Side-chain preferences of a minibinder against Cmr5

The surface that the binder covers on Cmr5, a CRISPR type III-B/RAMP module-associated protein from Arachnia propionica, is almost entirely helical. One stretch of helix presents alanine, leucine and methionine side chains, followed by a pair of histidines, and a second segment adds a methionine and a glutamine nearby. The binder is a three-helix protein of 75 residues. Every structure and every effect on binding described here comes from computation, and none has been measured.

Target sequence: MIETLSQQRITLAHDLVSSRLNRAEATVYGRLCHRFPMMVMQGGLLAAVLFISSKSTGSDERAKAHRAILADVARILKLDESGVVSALTRQQDALKLMAWTHEVLHTWAMMRRFAVSILKVESGGDDDGEGA

Starting binder sequence: MDRAIRELAEKYRKIFRVMGNGGSAEKFLRYLEEFLRLIRRLLRNPDLSPEDREILRRFWRYFSEEYRDYAARSQ

Modelled complex:
């Protein structure tokens, strides 16, 4: 049985979020799952990824969560994890960037649901403040 | 052509902004209409690559369905 594209997105989103269950960074990662798609909608995919990358160095839980977001983008777009920023920076075809943005946003809509159901991290309006 | 495609990408991001703010149904439908009209204009261009044409067709199908579903609920 061949999965539809929607089913493939749901399966991928589930696998990505569940792989962070019981990790030290799980709560920060779950908060980022709610914030990242908003960042993409506000400033575009490249700007959002650059911001996440700027906070992804180090050994603390926060840096690990930001690296997990980058790894998820790489998985969704079928890019090498180490090359996701470079690939986005080099992509000059605006329509292809729009298609990539579409895949990210639609997969992340499911990831937000799994962040609630699997990681038990709510969207939390007031707690979303700084830090992104 | 490149300018029209960049305008399309900008309108795409604005659609999600309007949805996230809980804005008026009329404003959301108006943005979808503009987005769909631009896609249709681009699809009439014979110089589109097959890859770009397929991307635009997928977006047309998806957002036409969204428009019809949302317009039906608004009436």
């Amino acid at each position: 049985m061949i999965e539809t594209l929607s089913q493939q997105r749901i399966t991928l989103a589930h696998d990505l979020v569940s792989s962070r269950l019981n990790r030290a960074e799980a709560t920060v990662y779950g908060r980022l799952c709610h914030r990242f798609p908003m960042m993409v909608m506000q400033g575009g995919l490249l700007a959002a990824v650059l911001f996440i990358s700027s906070k992804s160095t180090g050994s603390d839980e926060r840096a690990k969560a930001h690296r997990a977001i980058l790894a998820d983008v790489a998985r969704i777009l079928k890019l090498d994890e180490s090359g996701v920023v470079s690939a986005l920076t080099r992509q000059q075809d605006a329509l292809k960037l729009m298609a990539w943005t579409h895949e990210v946003l639609h997969t992340w809509a499911m990831m937000r649901r799994f962040a609630v159901s699997i990681l038990k991290v709510e969207s939390g309006g007031d707690d979303d403040g700084e830090g992104a | 052509m490149d300018r029209a495609i960049r305008e399309l990408a900008e309108k795409y991001r604005k659609i999600f902004r309007v949805m996230g703010n809980g804005g008026s149904a009329e404003k959301f439908l108006r943005y979808l209409e503009e987005f769909l009209r631009l896609i249709r204009r681009l699809l009439r261009n014979p110089d589109l690559s097959p890859e770009d044409r397929e991307i635009l067709r997928r977006f047309w199908r998806y957002f036409s369905e969204e428009y019809r579903d949302y317009a039906a609920r608004s009436q």

In the starting model, the binder's first helix lays I5 against target A94 and L95, L8 and A9 against M98, Y12 against M98, T101 and H102, and F16 against M41 and L105. On its third helix, D52, I55 and L56 gather around target L95, F59 covers M98, A99 and H102, and Y62 reaches H102 and H106. Binder E51 forms a salt bridge with target K96. Each design below is made from, and compared with, the best sequence so far, called the working design. All mutations are in the binder.

The first design combines R17->Y, F35->Y and F59->H, and is strongly disfavored by the calculation. It yields no reliable bound structure, so only the old contacts can be read. R17 merely grazes target M41 and F35 has no stable contact, whereas F59 lies across M98, A99 and H102. A polar imidazole may suit that central, largely nonpolar patch poorly, although the three mutations cannot be separated.

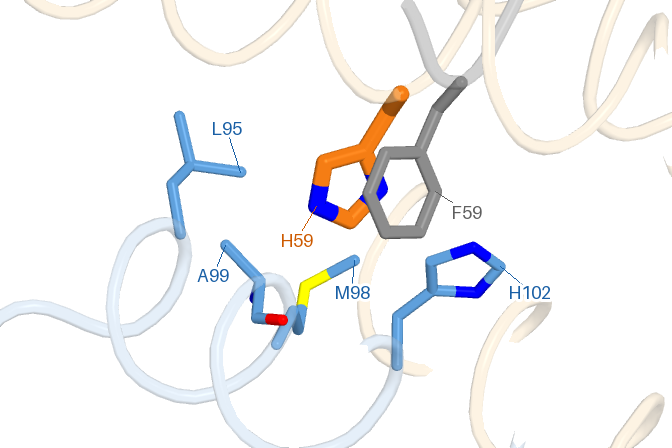
F59->H beside target L95, M98, A99 and H102, with the old side chain in gray, the new one in orange and target residues in blue. Dashes in these pictures mark polar contacts in a single prediction; the description keeps to bonds found in a majority of the models.

Together, R17->V, E51->D and I55->E are predicted to impair binding. Again the binder cannot be placed with confidence. Aspartate is shorter than the glutamate that pairs with target K96, and a glutamate at 55 puts a charge where isoleucine rests on L95 and K96. Either could contribute, as could the loss of R17.

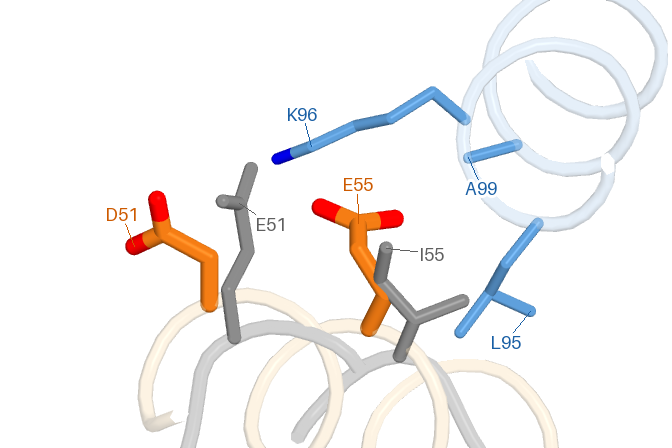
I55->E and E51->D with target L95, K96 and A99.

With I5->E, F59->A and Y62->F, predicted affinity is much lower. No dependable complex emerges, but each original residue has a role: I5 contacts target A94 and L95, F59 covers M98, A99 and H102, and Y62 hydrogen bonds to H106. The design introduces a charge, removes a ring and deletes a hydroxyl at once, leaving the share of each unknown.

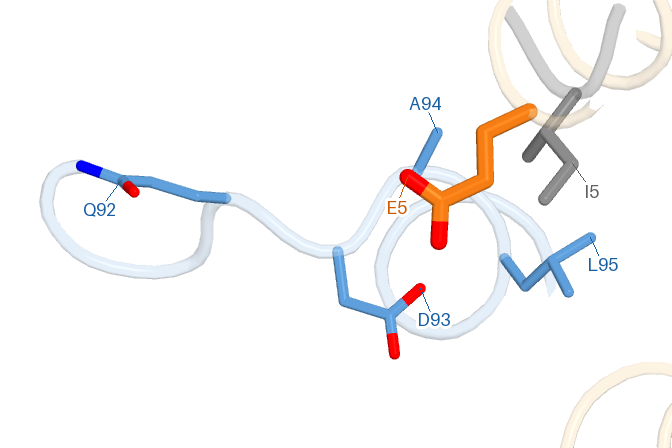
I5->E with target Q92, D93, A94 and L95.

Y12->F is favored by the calculation and enters the working design. The ring keeps its contacts with target M98, T101 and H102 but gives up the hydrogen bond to H102. Elsewhere, binder N21 gains a hydrogen bond to target Q42, and I5 loses contact with A94. One reading is that position 12 needs mainly a nonpolar ring, and that the hydroxyl's bond does not repay the cost of removing it from water.

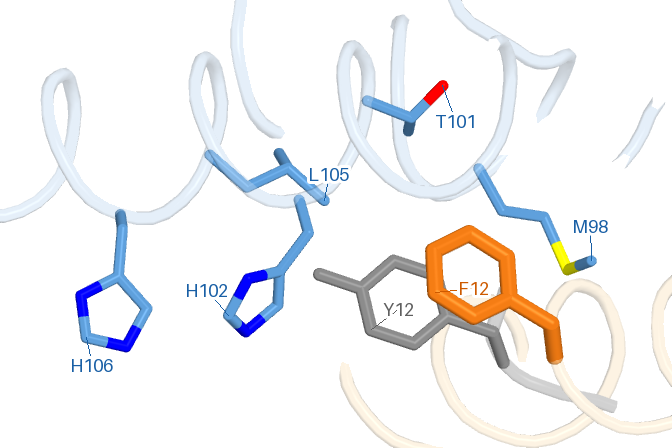
Y12->F with target M98, T101, H102, L105 and H106.

The combination of I5->L, F16->Y and F63->I is predicted to impair binding severely. L5 still meets target L95, and Y16 stays on M41 and L105 while adding a hydrogen bond to H106. I63, however, loses the contact that F63 makes with H102. That loss, or a hydroxyl introduced near nonpolar surface, may account for the result; the extra hydrogen bond does not rescue the design.

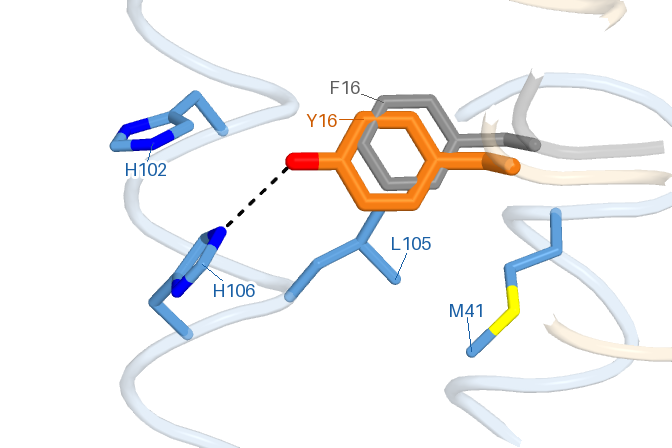
F16->Y with target M41, H102, L105 and H106.

Predicted affinity is lower for Y62->F alone. Phenylalanine lies against target H102 and H106 just as tyrosine does, but cannot hydrogen bond to H106. Since only the hydroxyl is removed, this bond is probably worth keeping. The same chemical change thus has opposite computed effects at positions 12 and 62.

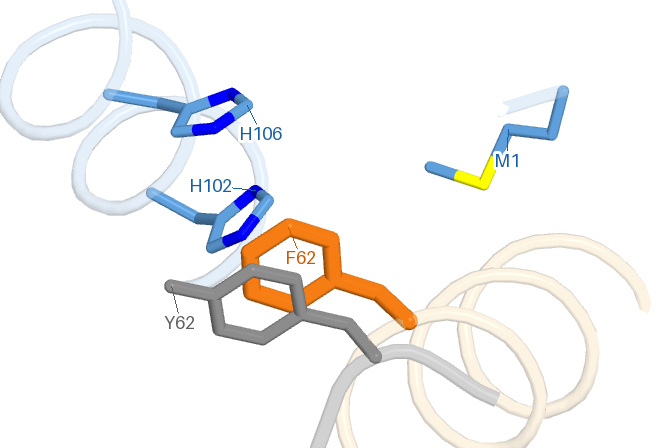
Y62->F with target M1, H102 and H106.

The calculation heavily disfavors a design carrying I5->Y, F16->H and F63->N. Y5 remains on target L95 and H16 on M41 and L105, while N63 only brushes H102; binder F59 picks up a contact with L95. All three mutations replace a hydrocarbon side chain with a more polar one, which plausibly weakens the packing even where the same partners remain in reach.

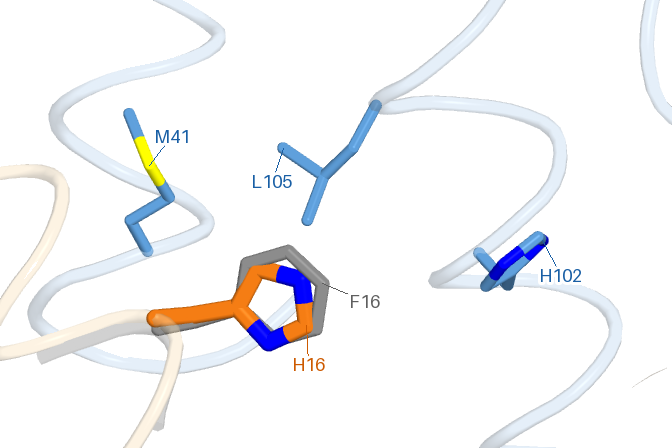
F16->H with target M41, H102 and L105.

L8->F, R17->A and F59->H together give a far lower predicted affinity. The model offers no trustworthy placement. In the working design, L8 and F59 both bear on target M98, and R17 only skims M41 and Q42. A bulkier residue at 8 and a more polar one at 59 could both disturb the fit around M98. Both designs containing H59 fare badly, but both also replace R17, so neither isolates the cause.

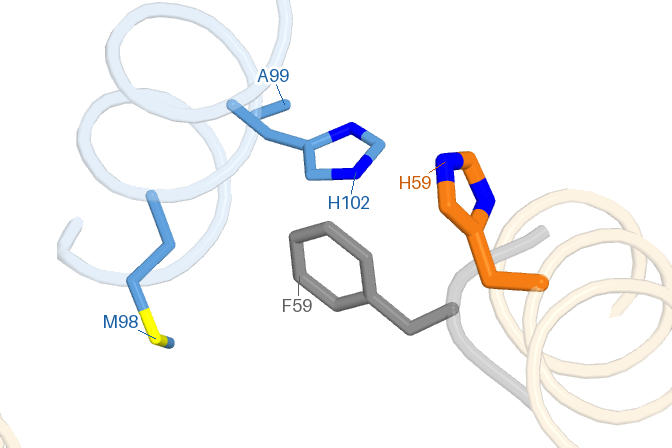
F59->H with target M98, A99 and H102, the variant laid onto the earlier design's pose.

The single mutation I5->F is predicted to impair binding greatly. Isoleucine sits against target L95, whereas the phenylalanine variant has no well-defined bound position. Both residues are hydrophobic, which suggests that shape matters here: a broad, rigid ring may not fit where a compact, branched side chain does.

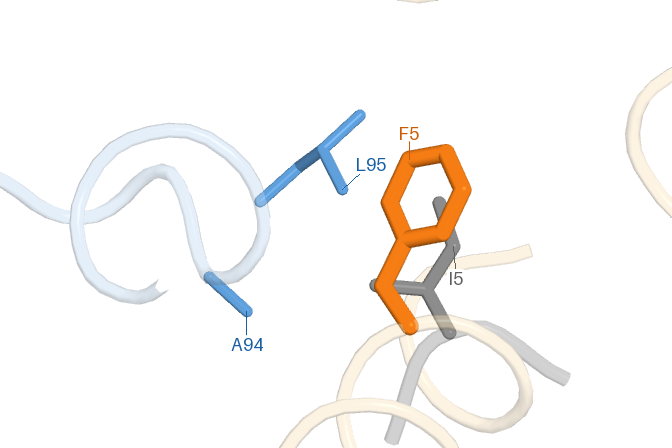
I5->F with target A94 and L95.

For I5->H, predicted affinity is much lower. Histidine still reaches target L95, but the salt bridge between binder E51 and target K96 disappears. A polar ring is a poor chemical match for leucine and may also unsettle this end of the interface. Every design that replaces I5 is strongly disfavored, including the one with leucine, though only phenylalanine and histidine are tested alone.

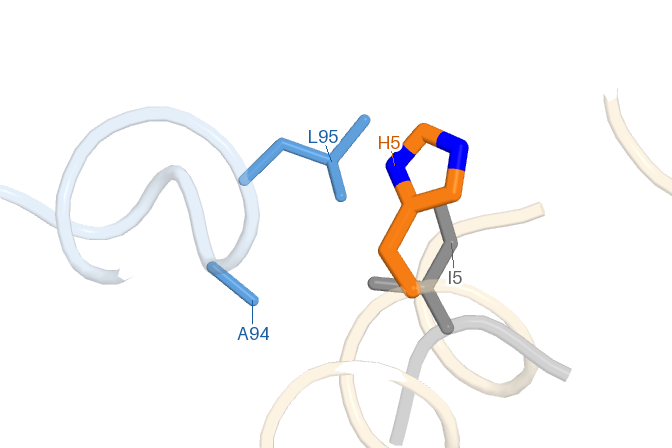
I5->H with target A94 and L95.

A design with L8->V, F16->M and N21->E is predicted to improve binding, and all three mutations are carried forward. V8 keeps the contact with target M98, and M16 those with M41 and L105. E21 loses the hydrogen bond that N21 makes to Q42 and finds no steady partner. A smaller valine and a flexible methionine may settle more easily against the target, but the contacts do not explain the gain, and no one mutation can be credited.

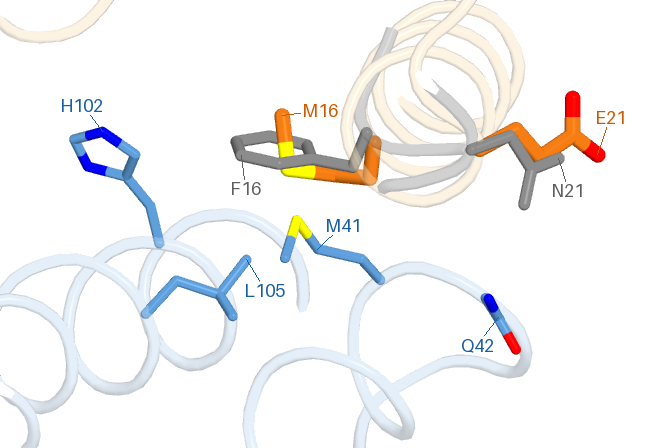
F16->M and N21->E with target M41, Q42, H102 and L105.

Predicted affinity is higher with F63->Y, which joins the working design. The ring stays against target H102, and the added hydroxyl forms a hydrogen bond to it. The gain probably comes from adding this bond at no cost in packing, in keeping with the poor showing of the designs in which isoleucine or asparagine displaces the ring. Each of the two target histidines now bonds to a binder tyrosine.

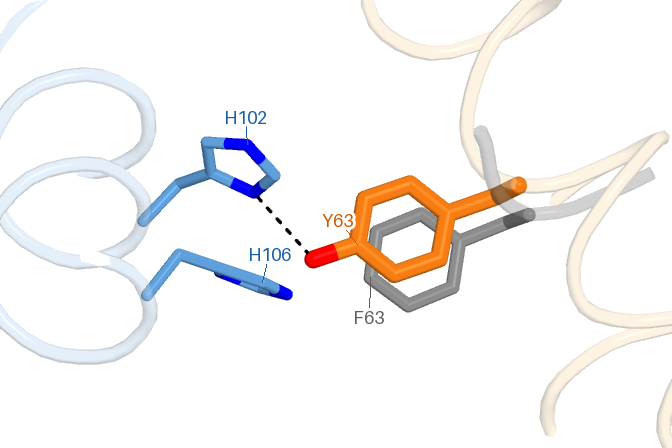
F63->Y with target H102 and H106.

A9->V, M16->E and Y62->F are jointly disfavored by the calculation. V9 rests on target A94, where alanine only grazes A94 and M98. E16 places a carboxylate against the nonpolar M41 and L105, and F62 lacks the hydrogen bond to H106. The last mutation is already unfavorable by itself, and the charge at 16 may add a further penalty.

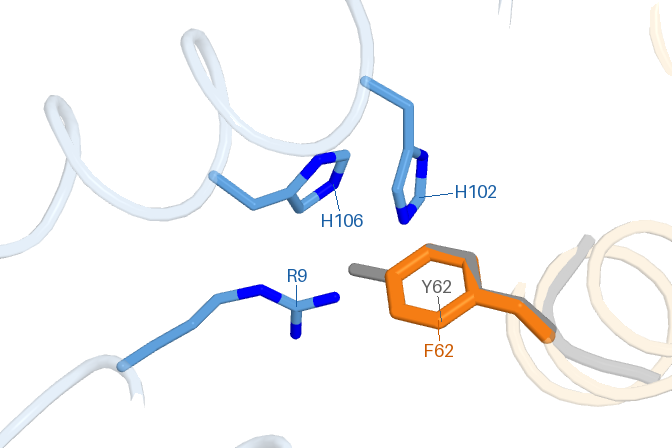
Y62->F with target R9, H102 and H106.

D52->N leaves predicted affinity essentially unchanged and is not retained. The aspartate lies close to the like-charged target D93; asparagine hydrogen bonds to D93 instead and keeps the contact with L95. This looks chemically attractive, but the contacts do not show why it brings no benefit. Water may screen the original repulsion near this loop residue.

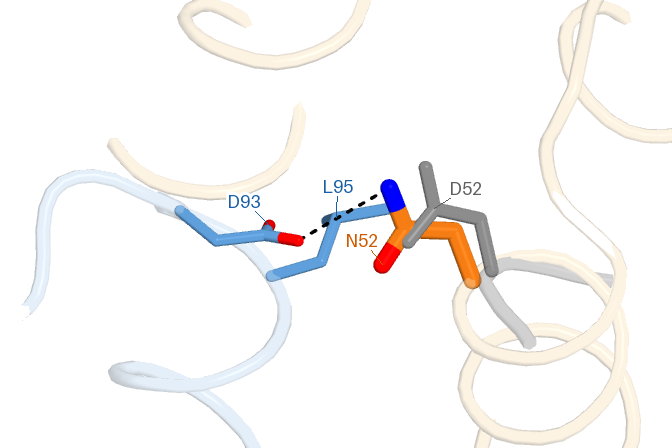
D52->N with target D93 and L95.

The mutation G20->L is predicted to impair binding. Glycine scarcely reaches target M38, M41 and Q42, and leucine presses against all three, but binder M19 loses its contact with M41. Position 20 may lie too close to the target to take a large side chain without displacing its neighbors.

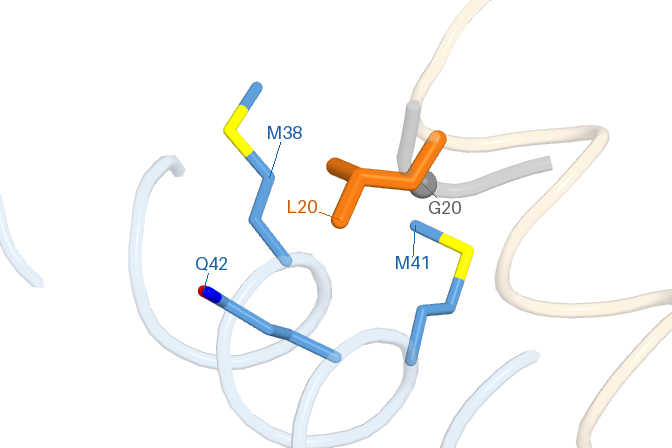
G20->L with target M38, M41 and Q42.

With R13->F, Y62->F and R73->K, the calculation finds about the same affinity, and the working design stays as it is. R13 has no stable target contact, whereas F13 packs against target L97 and T101. F62 again gives up the bond to H106, and position 73 has no steady partner with either residue. The new packing at 13 may offset the loss at 62, but R13->F is not tested alone.

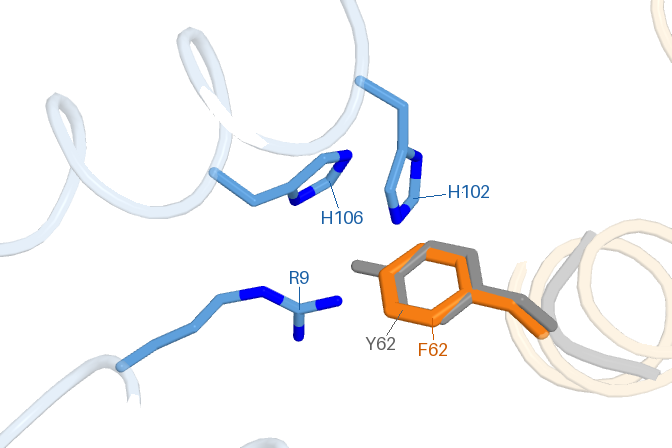
Y62->F with target R9, H102 and H106.

Predicted affinity is lower when A9->V, M16->E and D52->N are combined. V9 contacts target A94, E16 sits on M41 and L105, and N52 hydrogen bonds to D93. Elsewhere in the binder, M19 loses target M41 and I55 loses L95. Because D52->N is neutral alone and Y62 is intact, suspicion falls on the other two mutations. The charge at 16 is the likelier cause on chemical grounds, but it is never separated from V9.

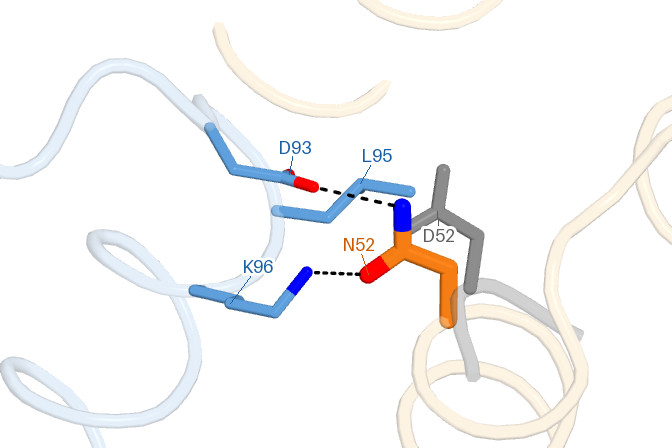
D52->N with target D93, L95 and K96.

G20->W is disfavored by the calculation. In place of glycine's faint contacts with target M38, M41 and Q42, the indole spreads over P37, M41, L105, A109 and R112, while binder M19 again loses M41. Both large residues tried here extend the contacts and lower predicted affinity, consistent with bulk at position 20 disturbing the existing fit.

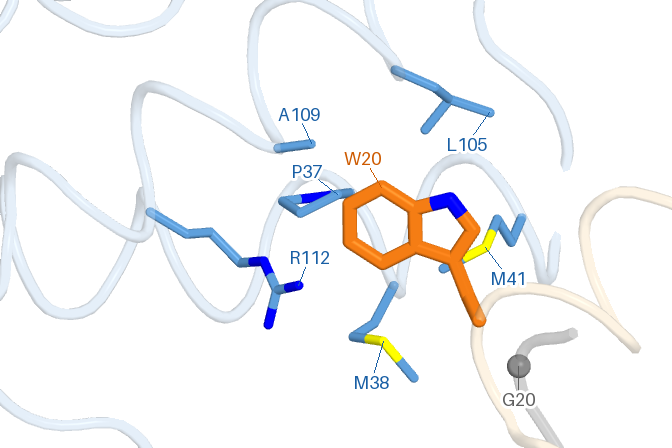
G20->W with target P37, M38, M41, L105, A109 and R112, the old binder laid onto the new pose.

The best design overall carries L8->V, Y12->F, F16->M, N21->E and F63->Y. Its predicted binding is far better than that of the starting design, and its interface is modelled with confidence. That model also shows binder F35, on the second helix, against target M98, and a backbone-to-backbone hydrogen bond between binder R17 and target M41.

Final binder sequence: MDRAIREVAEKFRKIMRVMGEGGSAEKFLRYLEEFLRLIRRLLRNPDLSPEDREILRRFWRYYSEEYRDYAARSQ

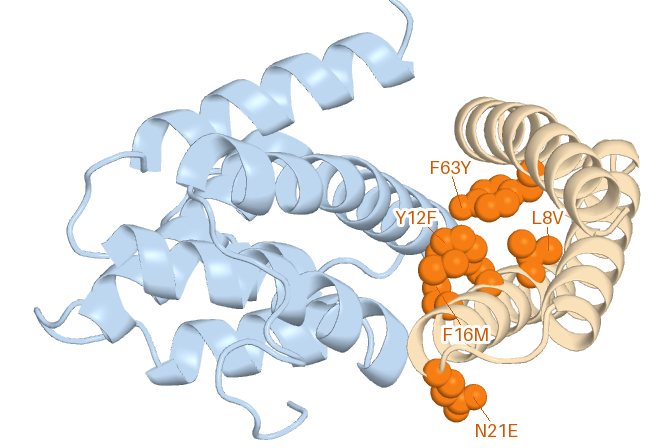
The whole final complex, with the target in pale blue, the binder in pale orange and the side chains that differ from the start as orange spheres.

The predictions favor a binder that covers the target's hydrophobic residues with closely fitting nonpolar side chains. Target L95 is met by binder I5, I55 and L56, with isoleucine preferred to a ring at 5. Target M98 and its neighbors take a small aliphatic residue at 8 and phenylalanines at 12 and 59, while M41 and L105 suit a nonpolar residue such as methionine at 16. At the target histidines, the calculation prefers tyrosines at binder 62 and 63, which both pack and hydrogen bond to H106 and H102, respectively. It argues against large side chains at 20, where glycine does best, and, on the weaker evidence of combined mutations, against polar or charged residues at 16, 55 and 59. Added contacts and hydrogen bonds do not by themselves raise predicted affinity, and appear most useful when the surrounding packing is preserved.